Client: Which surface of the target does the binder cover?

Consultant: The target is shikimate kinase from a Clostridiaceae bacterium, an enzyme of the pathway that makes aromatic amino acids. The binder, a 65-residue minibinder, sits over a stretch of helices and the loops joining them, where greasy side chains lie beside charged ones and exposed backbone. The structures are computed models, and every change in binding is likewise a prediction, not a measurement.

Client: These are the two chains, each numbered from its first residue.
Target sequence: MTNGRKIEVFHNPALQNARRKAPFVNIALIGMPGSGKSTIGRGLARRMDGWRSVDTDELLTLRAGQTLENLNRFLLPEAFLDIEEATILDLNGRGNIWSTGGSVIYRSGAMEHLRELALLIYLEVDYEVLAQRVGNPAHRGVVLPNGQSFEKLYAERTPLYREFADLTINTSSLTARTTVDELLPHLNRLV
Starting binder: MTKEELKELKARLQAMNHEELKKELASLIRNGLGYEAIQADPFDELTPDQIRQFYTFLKVHVDSQ

Backbone model:
Amino acid sequence: MTNGRKIEVFHNPALQNARRKAPFVNIALIGMPGSGKSTIGRGLARRMDGWRSVDTDELLTLRAGQTLENLNRFLLPEAFLDIEEATILDLNGRGNIWSTGGSVIYRSGAMEHLRELALLIYLEVDYEVLAQRVGNPAHRGVVLPNGQSFEKLYAERTPLYREFADLTINTSSLTARTTVDELLPHLNRLV
Amino acid sequence: MTKEELKELKARLQAMNHEELKKELASLIRNGLGYEAIQADPFDELTPDQIRQFYTFLKVHVDSQ
């Protein structure tokens, strides 16, 4: 850790607002492709007795019998977003850490459902760091609608993730493990 | 969709050959999910079982709209 800026990501008012809504019985991770949602979600679940990690893209693809690549090949973006929303709307129960797809923020019904069931955590990553992690977006299954650059997608989505999130943590200088370490003390007081 | 309707759907799909399955899937996407929902190649690379699973998944969604 080269500096202490990670501690400043959690402002007192955001934590106080989350505490008033506590206890949360689920957690949902939102953020850009390459932000580490599934890896961090699994890391959290390993440290939280009785909790399990669920990747909602994996749930969608398992139900459809198709890869995300094929779904995006066969369906126009709006149809994909509708099916993604339907998958989110079926989420229920307790003790889940849901690692969500990067495009869920485009359907307010999906986001309201997640907000009703879970603490929403935005895993923020600076663009330059994220771009290094992803490399070729197409090879990572990142959807770039109509030739839109990954940088333009980032600029479009980050205000939405921040708006929906209960908590934001910037992980640009963190590993998945140190991100989990930073989150756990706060989650112990919120779940 | 009721459990009985789902069972009848699966039986209908099981009776179709590969070409019929591909046509049914394309029709469902085009008509049930809106025009221009299909943007990729026909479903030649999918097995009949993959098409049945995908069709069923989509049909449940479309019927719930």

Client: How would you characterise the impact of F54N with H61L on the bound state?

Consultant: The bound state is predicted to be strongly destabilised, so the start remains the best design so far. Both positions are on the binder's third helix. F54 rests against the target's A64, Q66, L71 and F74, while H61 touches D82 and I83. With both edits, the model finds no trustworthy docking. Polar N54 probably suits that greasy pocket poorly, though H61L may share the blame.

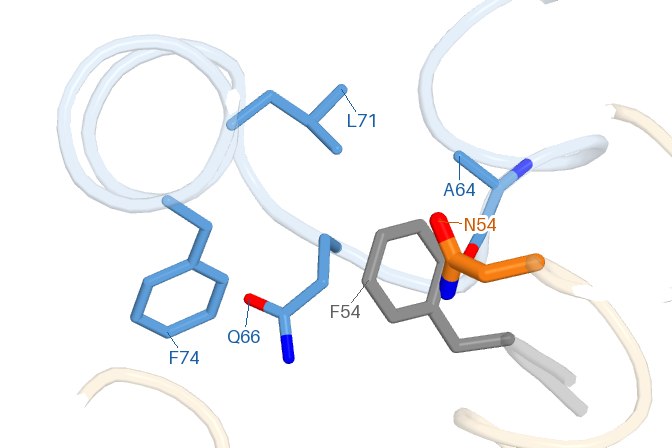
Close-up of F54N, old side chain gray and new one orange, with the target's A64, Q66, L71 and F74 in blue. Dashes in these pictures mark polar contacts in a single prediction; some don't hold up in repeat predictions, and the text doesn't count them.

Client: Could Y35E plus F57Y weaken the interaction with the target?

Consultant: Unlikely; it is predicted to stay similar, and neither edit is carried forward. Y57 keeps the contacts of F57, against the target's L60, R63, A64 and I83, probably because it keeps the aromatic ring. In the loop before the third helix, Y35 only grazes L76, and E35 makes equally light contact with F74 and L76.

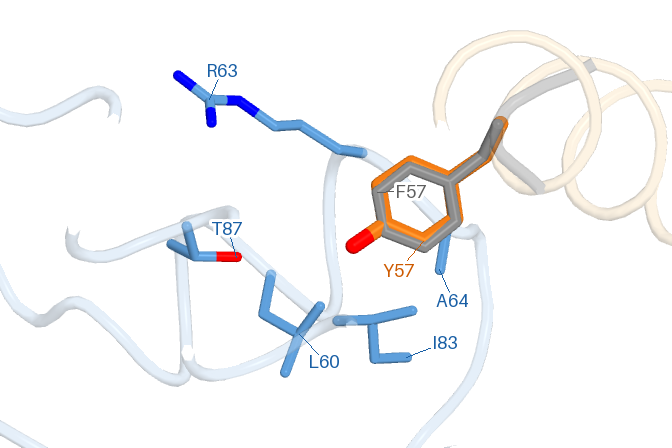
Close-up of F57Y beside the target's L60, R63, A64 and I83.

Client: Does the A37L, F57L, L58I mutant weaken or strengthen the association of the binder with the target?

Consultant: It is predicted to weaken it greatly, and the best design so far stands. A37, a loop residue, pairs backbone to backbone with the target's L76; F57 covers L60, R63, A64 and I83; L58 just reaches I83. The mutant has no reliable docked model. Losing the ring at 57 may matter, but three edits together can't show which one does the harm.

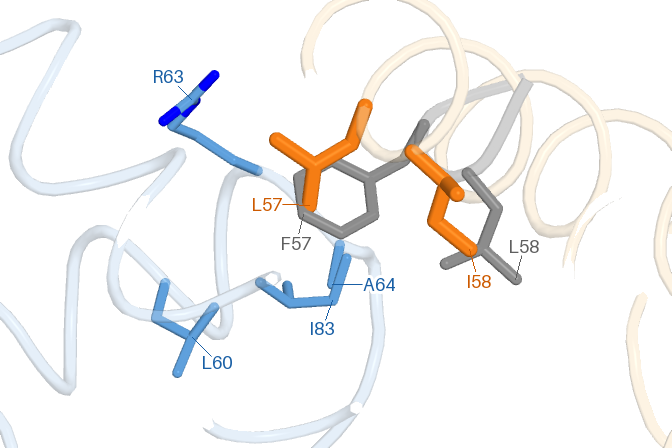
Close-up of F57L and L58I, with the target's L60, R63, A64 and I83.

Client: How would F57L alone change the interaction with the target?

Consultant: It is expected to weaken it by a large margin, so F57 stays. This mutant isolates the edit: L57 by itself is enough to cost the model its confident docking. Leucine is greasy too, so the likely lack is the flat aromatic ring, which Y57 retains.

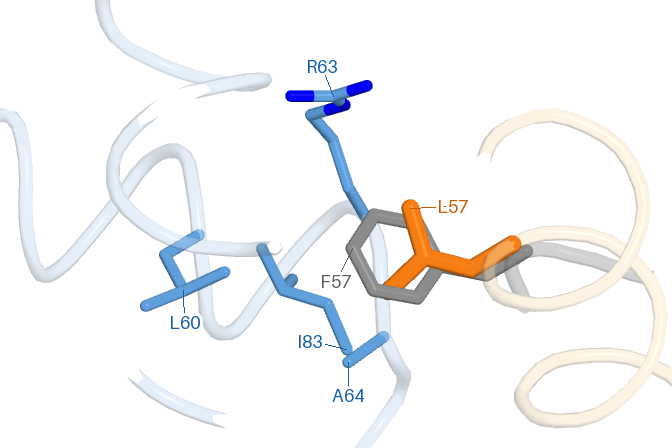
Close-up of F57L as a single edit, with the target's L60, R63, A64 and I83.

Client: How would you characterise the impact of Q50S, Q53H and H61F on the bound state?

Consultant: The bound state is predicted to be stabilised, and all three edits carry forward into a new best design. All are on the third helix. Q50 hardly meets the target's Q66, whereas S50 hydrogen-bonds to it. Q53 bonds to the backbone of L62 and R63 and touches A64 and G65; H53 keeps only the R63 bond and the G65 contact. F61 still meets D82 and I83 and adds A86, while F57 loses L60. The larger greasy surface of F61 may help, but the gain belongs to the trio.

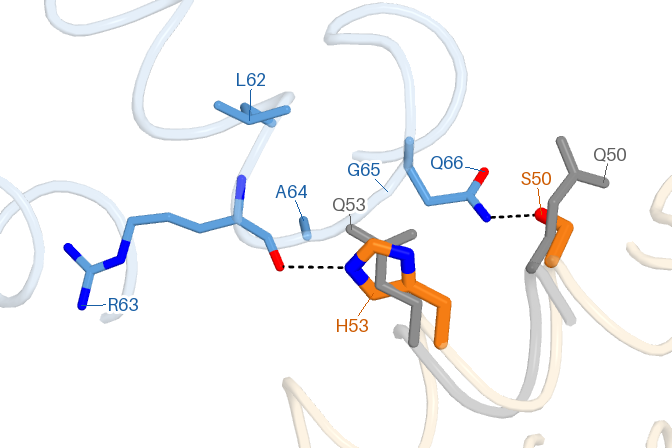
Close-up of Q53H and Q50S, with the target's L62, R63, A64, G65 and Q66.

Client: Could S50T, H53L and F54W together weaken the interaction with the target?

Consultant: Yes, it likely weakens it, and by a lot; S50, H53 and F54 remain. Before the edits, S50 bonds to the target's Q66, H53 bonds to the backbone of R63, and F54 fills the space by A64, Q66, L71 and F74. Afterwards no docking is credible. L53 cannot make a side-chain hydrogen bond, and W54 is bulkier than phenylalanine; either could contribute.

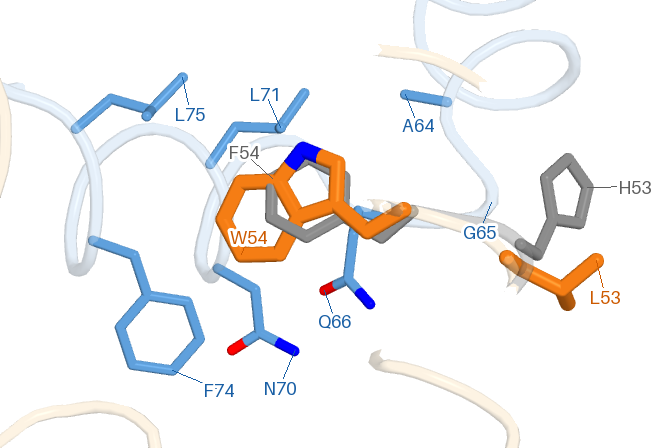
Close-up of F54W and H53L, with the target's A64, G65, Q66, L71 and F74 among the residues drawn.

Client: Does the A37Y, F54E mutant weaken or strengthen the association of the binder with the target?

Consultant: It is predicted to weaken it greatly, and the best design so far is unchanged. F54 sits among A64, Q66, L71 and F74 of the target; A37 has only slight contact with L76. The model cannot place the mutant with confidence. A negative charge at 54 is a plausible cause in such greasy surroundings, but A37Y is not ruled out.

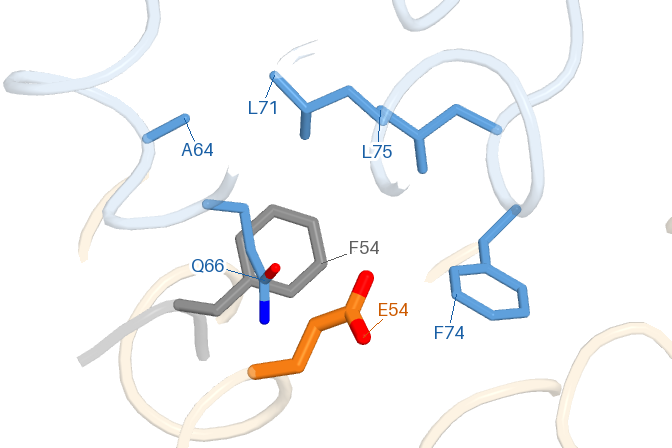
Close-up of F54E, with the target's A64, Q66, L71, F74 and L75.

Client: How would Y35R, P42A and F43H change the interaction with the target?

Consultant: They are expected to weaken it by a large margin, and none is kept. All three are loop positions. Y35 lies against the target's L76, E78 and A79, while P42 and F43 both press on F74. No dependable docking survives. The edits trade away greasy surface next to F74, a possible reason, but the mutant doesn't separate them.

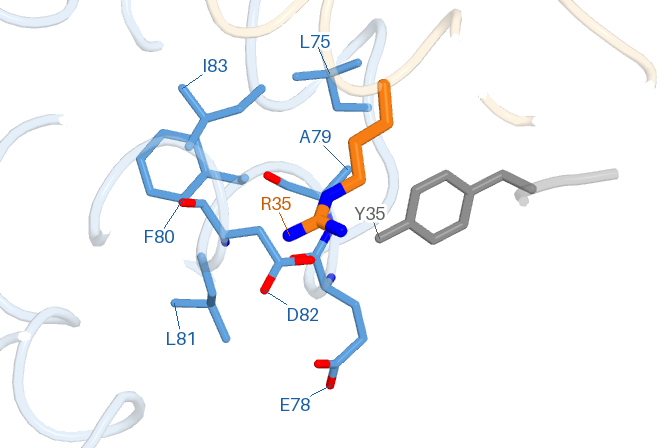
Close-up of Y35R, laid onto the earlier design's pose, with target residues including L75, E78, A79 and D82.

Client: How would you characterise the impact of Q14M on the bound state?

Consultant: The bound state is predicted to be stabilised, so M14 joins the best design so far. Residue 14 is on the binder's first helix and has no steady contact with the target before or after. Elsewhere, L33 on the second helix gains a backbone-to-backbone hydrogen bond with the target's L76 and a contact with A79, while I29 lets go of L75. Why a distant edit brings this about is not explained by the contacts.

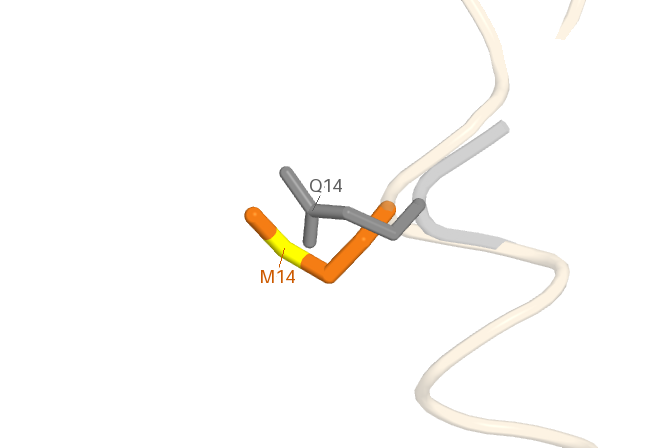
Close-up of Q14M, with no target residue near enough to be drawn.

Client: Could I29V, F54S and F57V weaken the interaction with the target?

Consultant: Yes, it likely weakens it severely, and the best design so far holds. I29 touches the target's F74, F54 covers A64, Q66, L71 and F74, and F57 covers R63, A64 and I83. All three side chains shrink and both rings disappear, after which the model has no firm docking. Lost greasy contact is the likely reason, shared among the edits in unknown proportions.

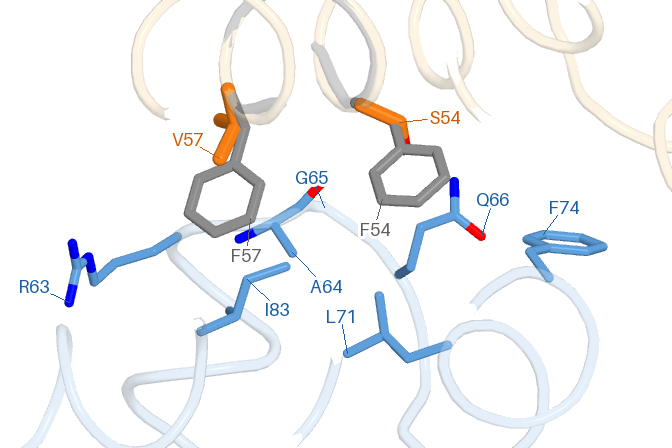
Close-up of F54S and F57V, laid onto the earlier design's pose, with the target's R63, A64, Q66, L71, F74 and I83 among those drawn.

Client: Does the F54L, F61L mutant weaken or strengthen the association of the binder with the target?

Consultant: It is predicted to weaken it greatly, and both phenylalanines stay. This time the binder still docks, so the losses are visible. L54 keeps Q66 and F74 of the target but drops A64 and L71; L61 keeps I83 but drops D82 and A86. I29 regains L75, while L33 loses its backbone bond with L76. Leucine seems to cover less than phenylalanine here, though the pair can't be split.

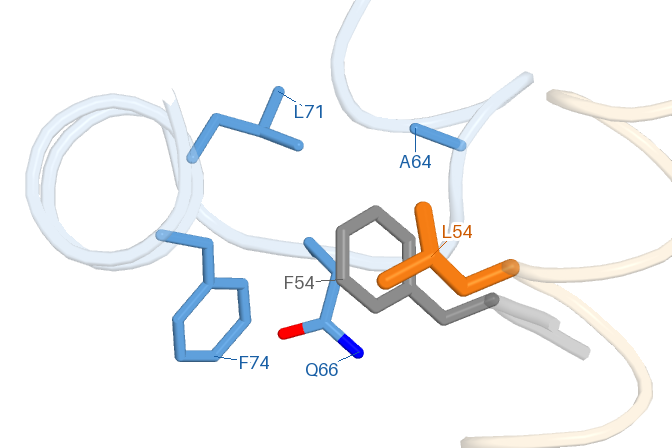
Close-up of F54L, with the target's A64, Q66, L71 and F74.

Client: How would Y35N with P42D change the interaction with the target?

Consultant: It is expected to strengthen it, so N35 and D42 both carry forward in a new best design. N35 keeps Y35's contact with the target's L76 and adds a side-chain hydrogen bond to the backbone of F74. P42 leans on F74, whereas D42 only skims R73 and F74. L33 gives up its backbone bond with L76. The new bond from N35 may be what helps, but P42D came with it.

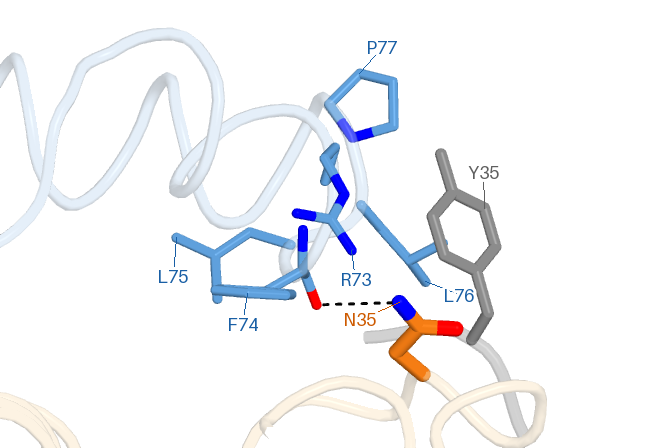
Close-up of Y35N, with the target's R73, F74, L75, L76 and P77.

Client: How would you characterise the impact of G32S, D49E and H53Q on the bound state?

Consultant: The bound state is predicted to be essentially unaltered, so none of the edits is adopted. Positions 32 and 49 have no steady contact with the target in either version. Q53 bonds to the backbone of both L62 and R63 and touches A64 and G65, where H53 has only R63 and G65; F57 also regains L60. Those extra contacts bring no predicted gain, and the contacts don't say why.

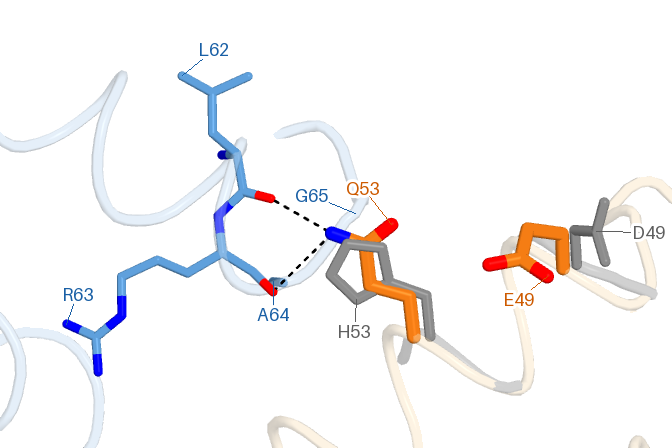
Close-up of H53Q and D49E, with the target's L62, R63, A64 and G65.

Client: Could D41S, D49E and H53Q weaken the interaction with the target?

Consultant: Unlikely; it is predicted to stay similar, and the best design so far keeps its residues. D41 and D49 lack steady target contact, as do their replacements. Q53 now bonds to the backbone of L62 instead of R63 and touches A64 as well as G65. F57 regains L60, but S50 loses its bond to Q66. Glutamine and histidine, both polar, seem interchangeable at 53.

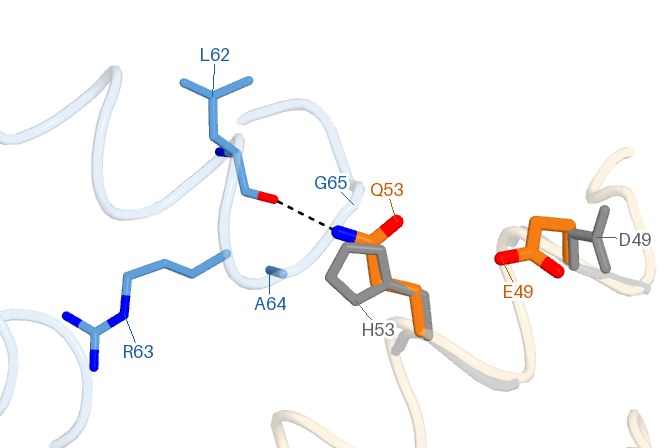
Close-up of H53Q and D49E in this mutant, with the target's L62, R63, A64 and G65.

Client: Does the L33A, N35A, E45P mutant weaken or strengthen the association of the binder with the target?

Consultant: It is predicted to weaken it greatly, and all three original residues stay. A33 has only faint contact with L75, L76 and A79 of the target, where L33 sits firmly on A79. A35 loses the hydrogen bond to the backbone of F74, and P45 loses E45's salt bridge with R73. Greasy, polar and charged contacts all go at once, so no single loss can be blamed.

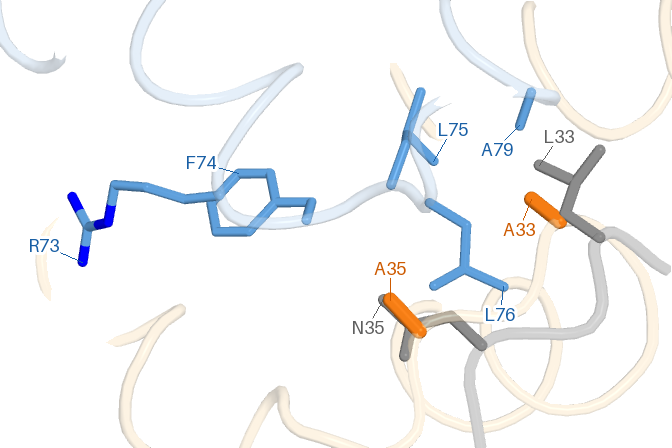
Close-up of N35A and L33A, with the target's R73, F74, L75, L76 and A79.

Client: How would F57A change the interaction with the target?

Consultant: It is expected to weaken it, clearly though not drastically, so F57 remains. A57 keeps A64 of the target but loses R63 and I83. H53 gains a bond to the backbone of L62, which evidently doesn't compensate. The small side chain probably leaves greasy surface uncovered.

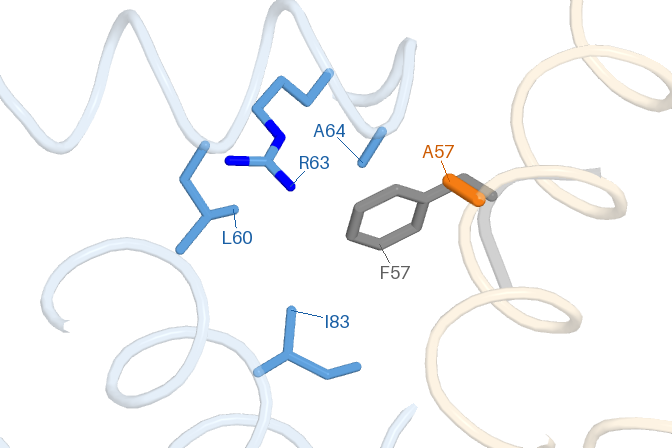
Close-up of F57A, with the target's L60, R63, A64 and I83.

Client: How would you characterise the impact of E45I on the bound state?

Consultant: The bound state is predicted to be about the same, and E45 is retained. I45 gives up the salt bridge with the target's R73 for light contact with N70, R73 and F74. That greasy contact may offset the lost charge pairing.

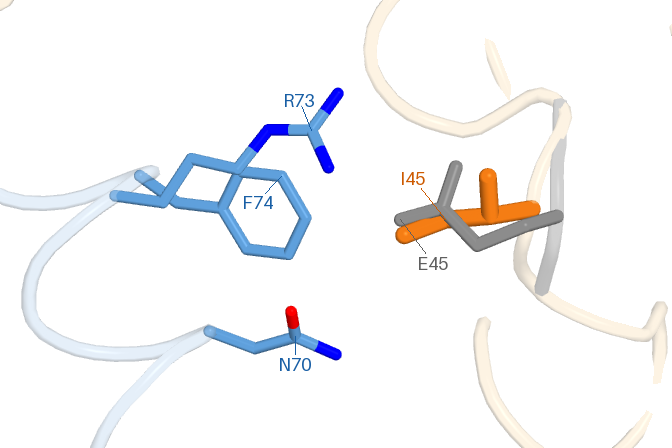
Close-up of E45I, with the target's N70, R73 and F74.

Client: Could E8Q, S27D and A37S weaken the interaction with the target?

Consultant: Unlikely; it is predicted to stay similar, and the best design so far is unchanged. None of the three positions has steady contact with the target, before or after, which fits the flat result.

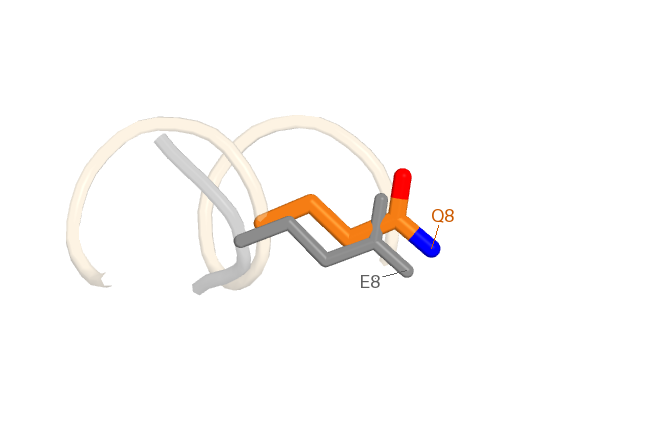
Close-up of E8Q, with no target residue near enough to be drawn.

Client: Which design is the overall best?

Consultant: The one that took on Y35N and P42D, which also carries Q50S, Q53H, H61F and Q14M. It is predicted to bind far better than the start, with a confidently modelled interface.
Final binder: MTKEELKELKARLMAMNHEELKKELASLIRNGLGNEAIQADDFDELTPDSIRHFYTFLKVFVDSQ

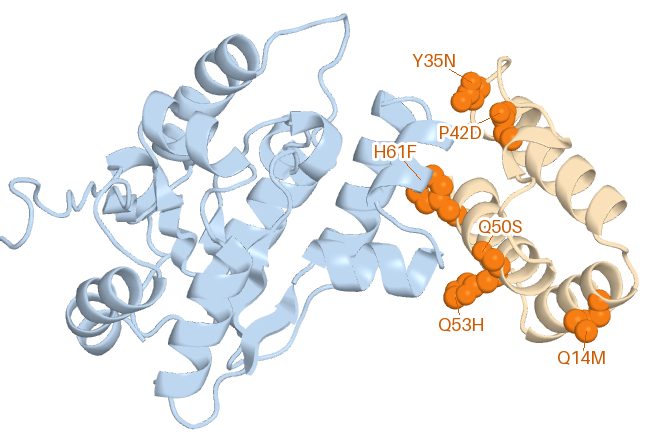
The whole final complex, target pale blue and binder pale orange, with the side chains that differ from the start as orange spheres.

Client: What does this target want from a binder?

Consultant: The predictions favor aromatic side chains along the third helix. At 57, phenylalanine or tyrosine suits the patch around R63, A64 and I83 of the target; leucine and alanine each cost binding on their own. At 54, phenylalanine looks best against A64, Q66, L71 and F74: asparagine, tryptophan, glutamate, serine and leucine all appear in much weaker mutants, though always with other edits. Phenylalanine at 61 is favored near D82, I83 and A86, again only from combined edits.

Around these, position 53 wants a polar side chain that can reach the target's backbone, with histidine and glutamine about equal. Serine at 50 and asparagine at 35 add hydrogen bonds in mutants that improve, but neither is tested alone. E45's salt bridge with R73 looks replaceable, since isoleucine does as well. In the final model, L33, F43 and L46 supply further greasy contact.

The main things to avoid are polar, charged or shrunken side chains at 54 and loss of the ring at 57. Q14M is a reminder that an edit away from the interface can also shift the prediction, for reasons the contacts leave open.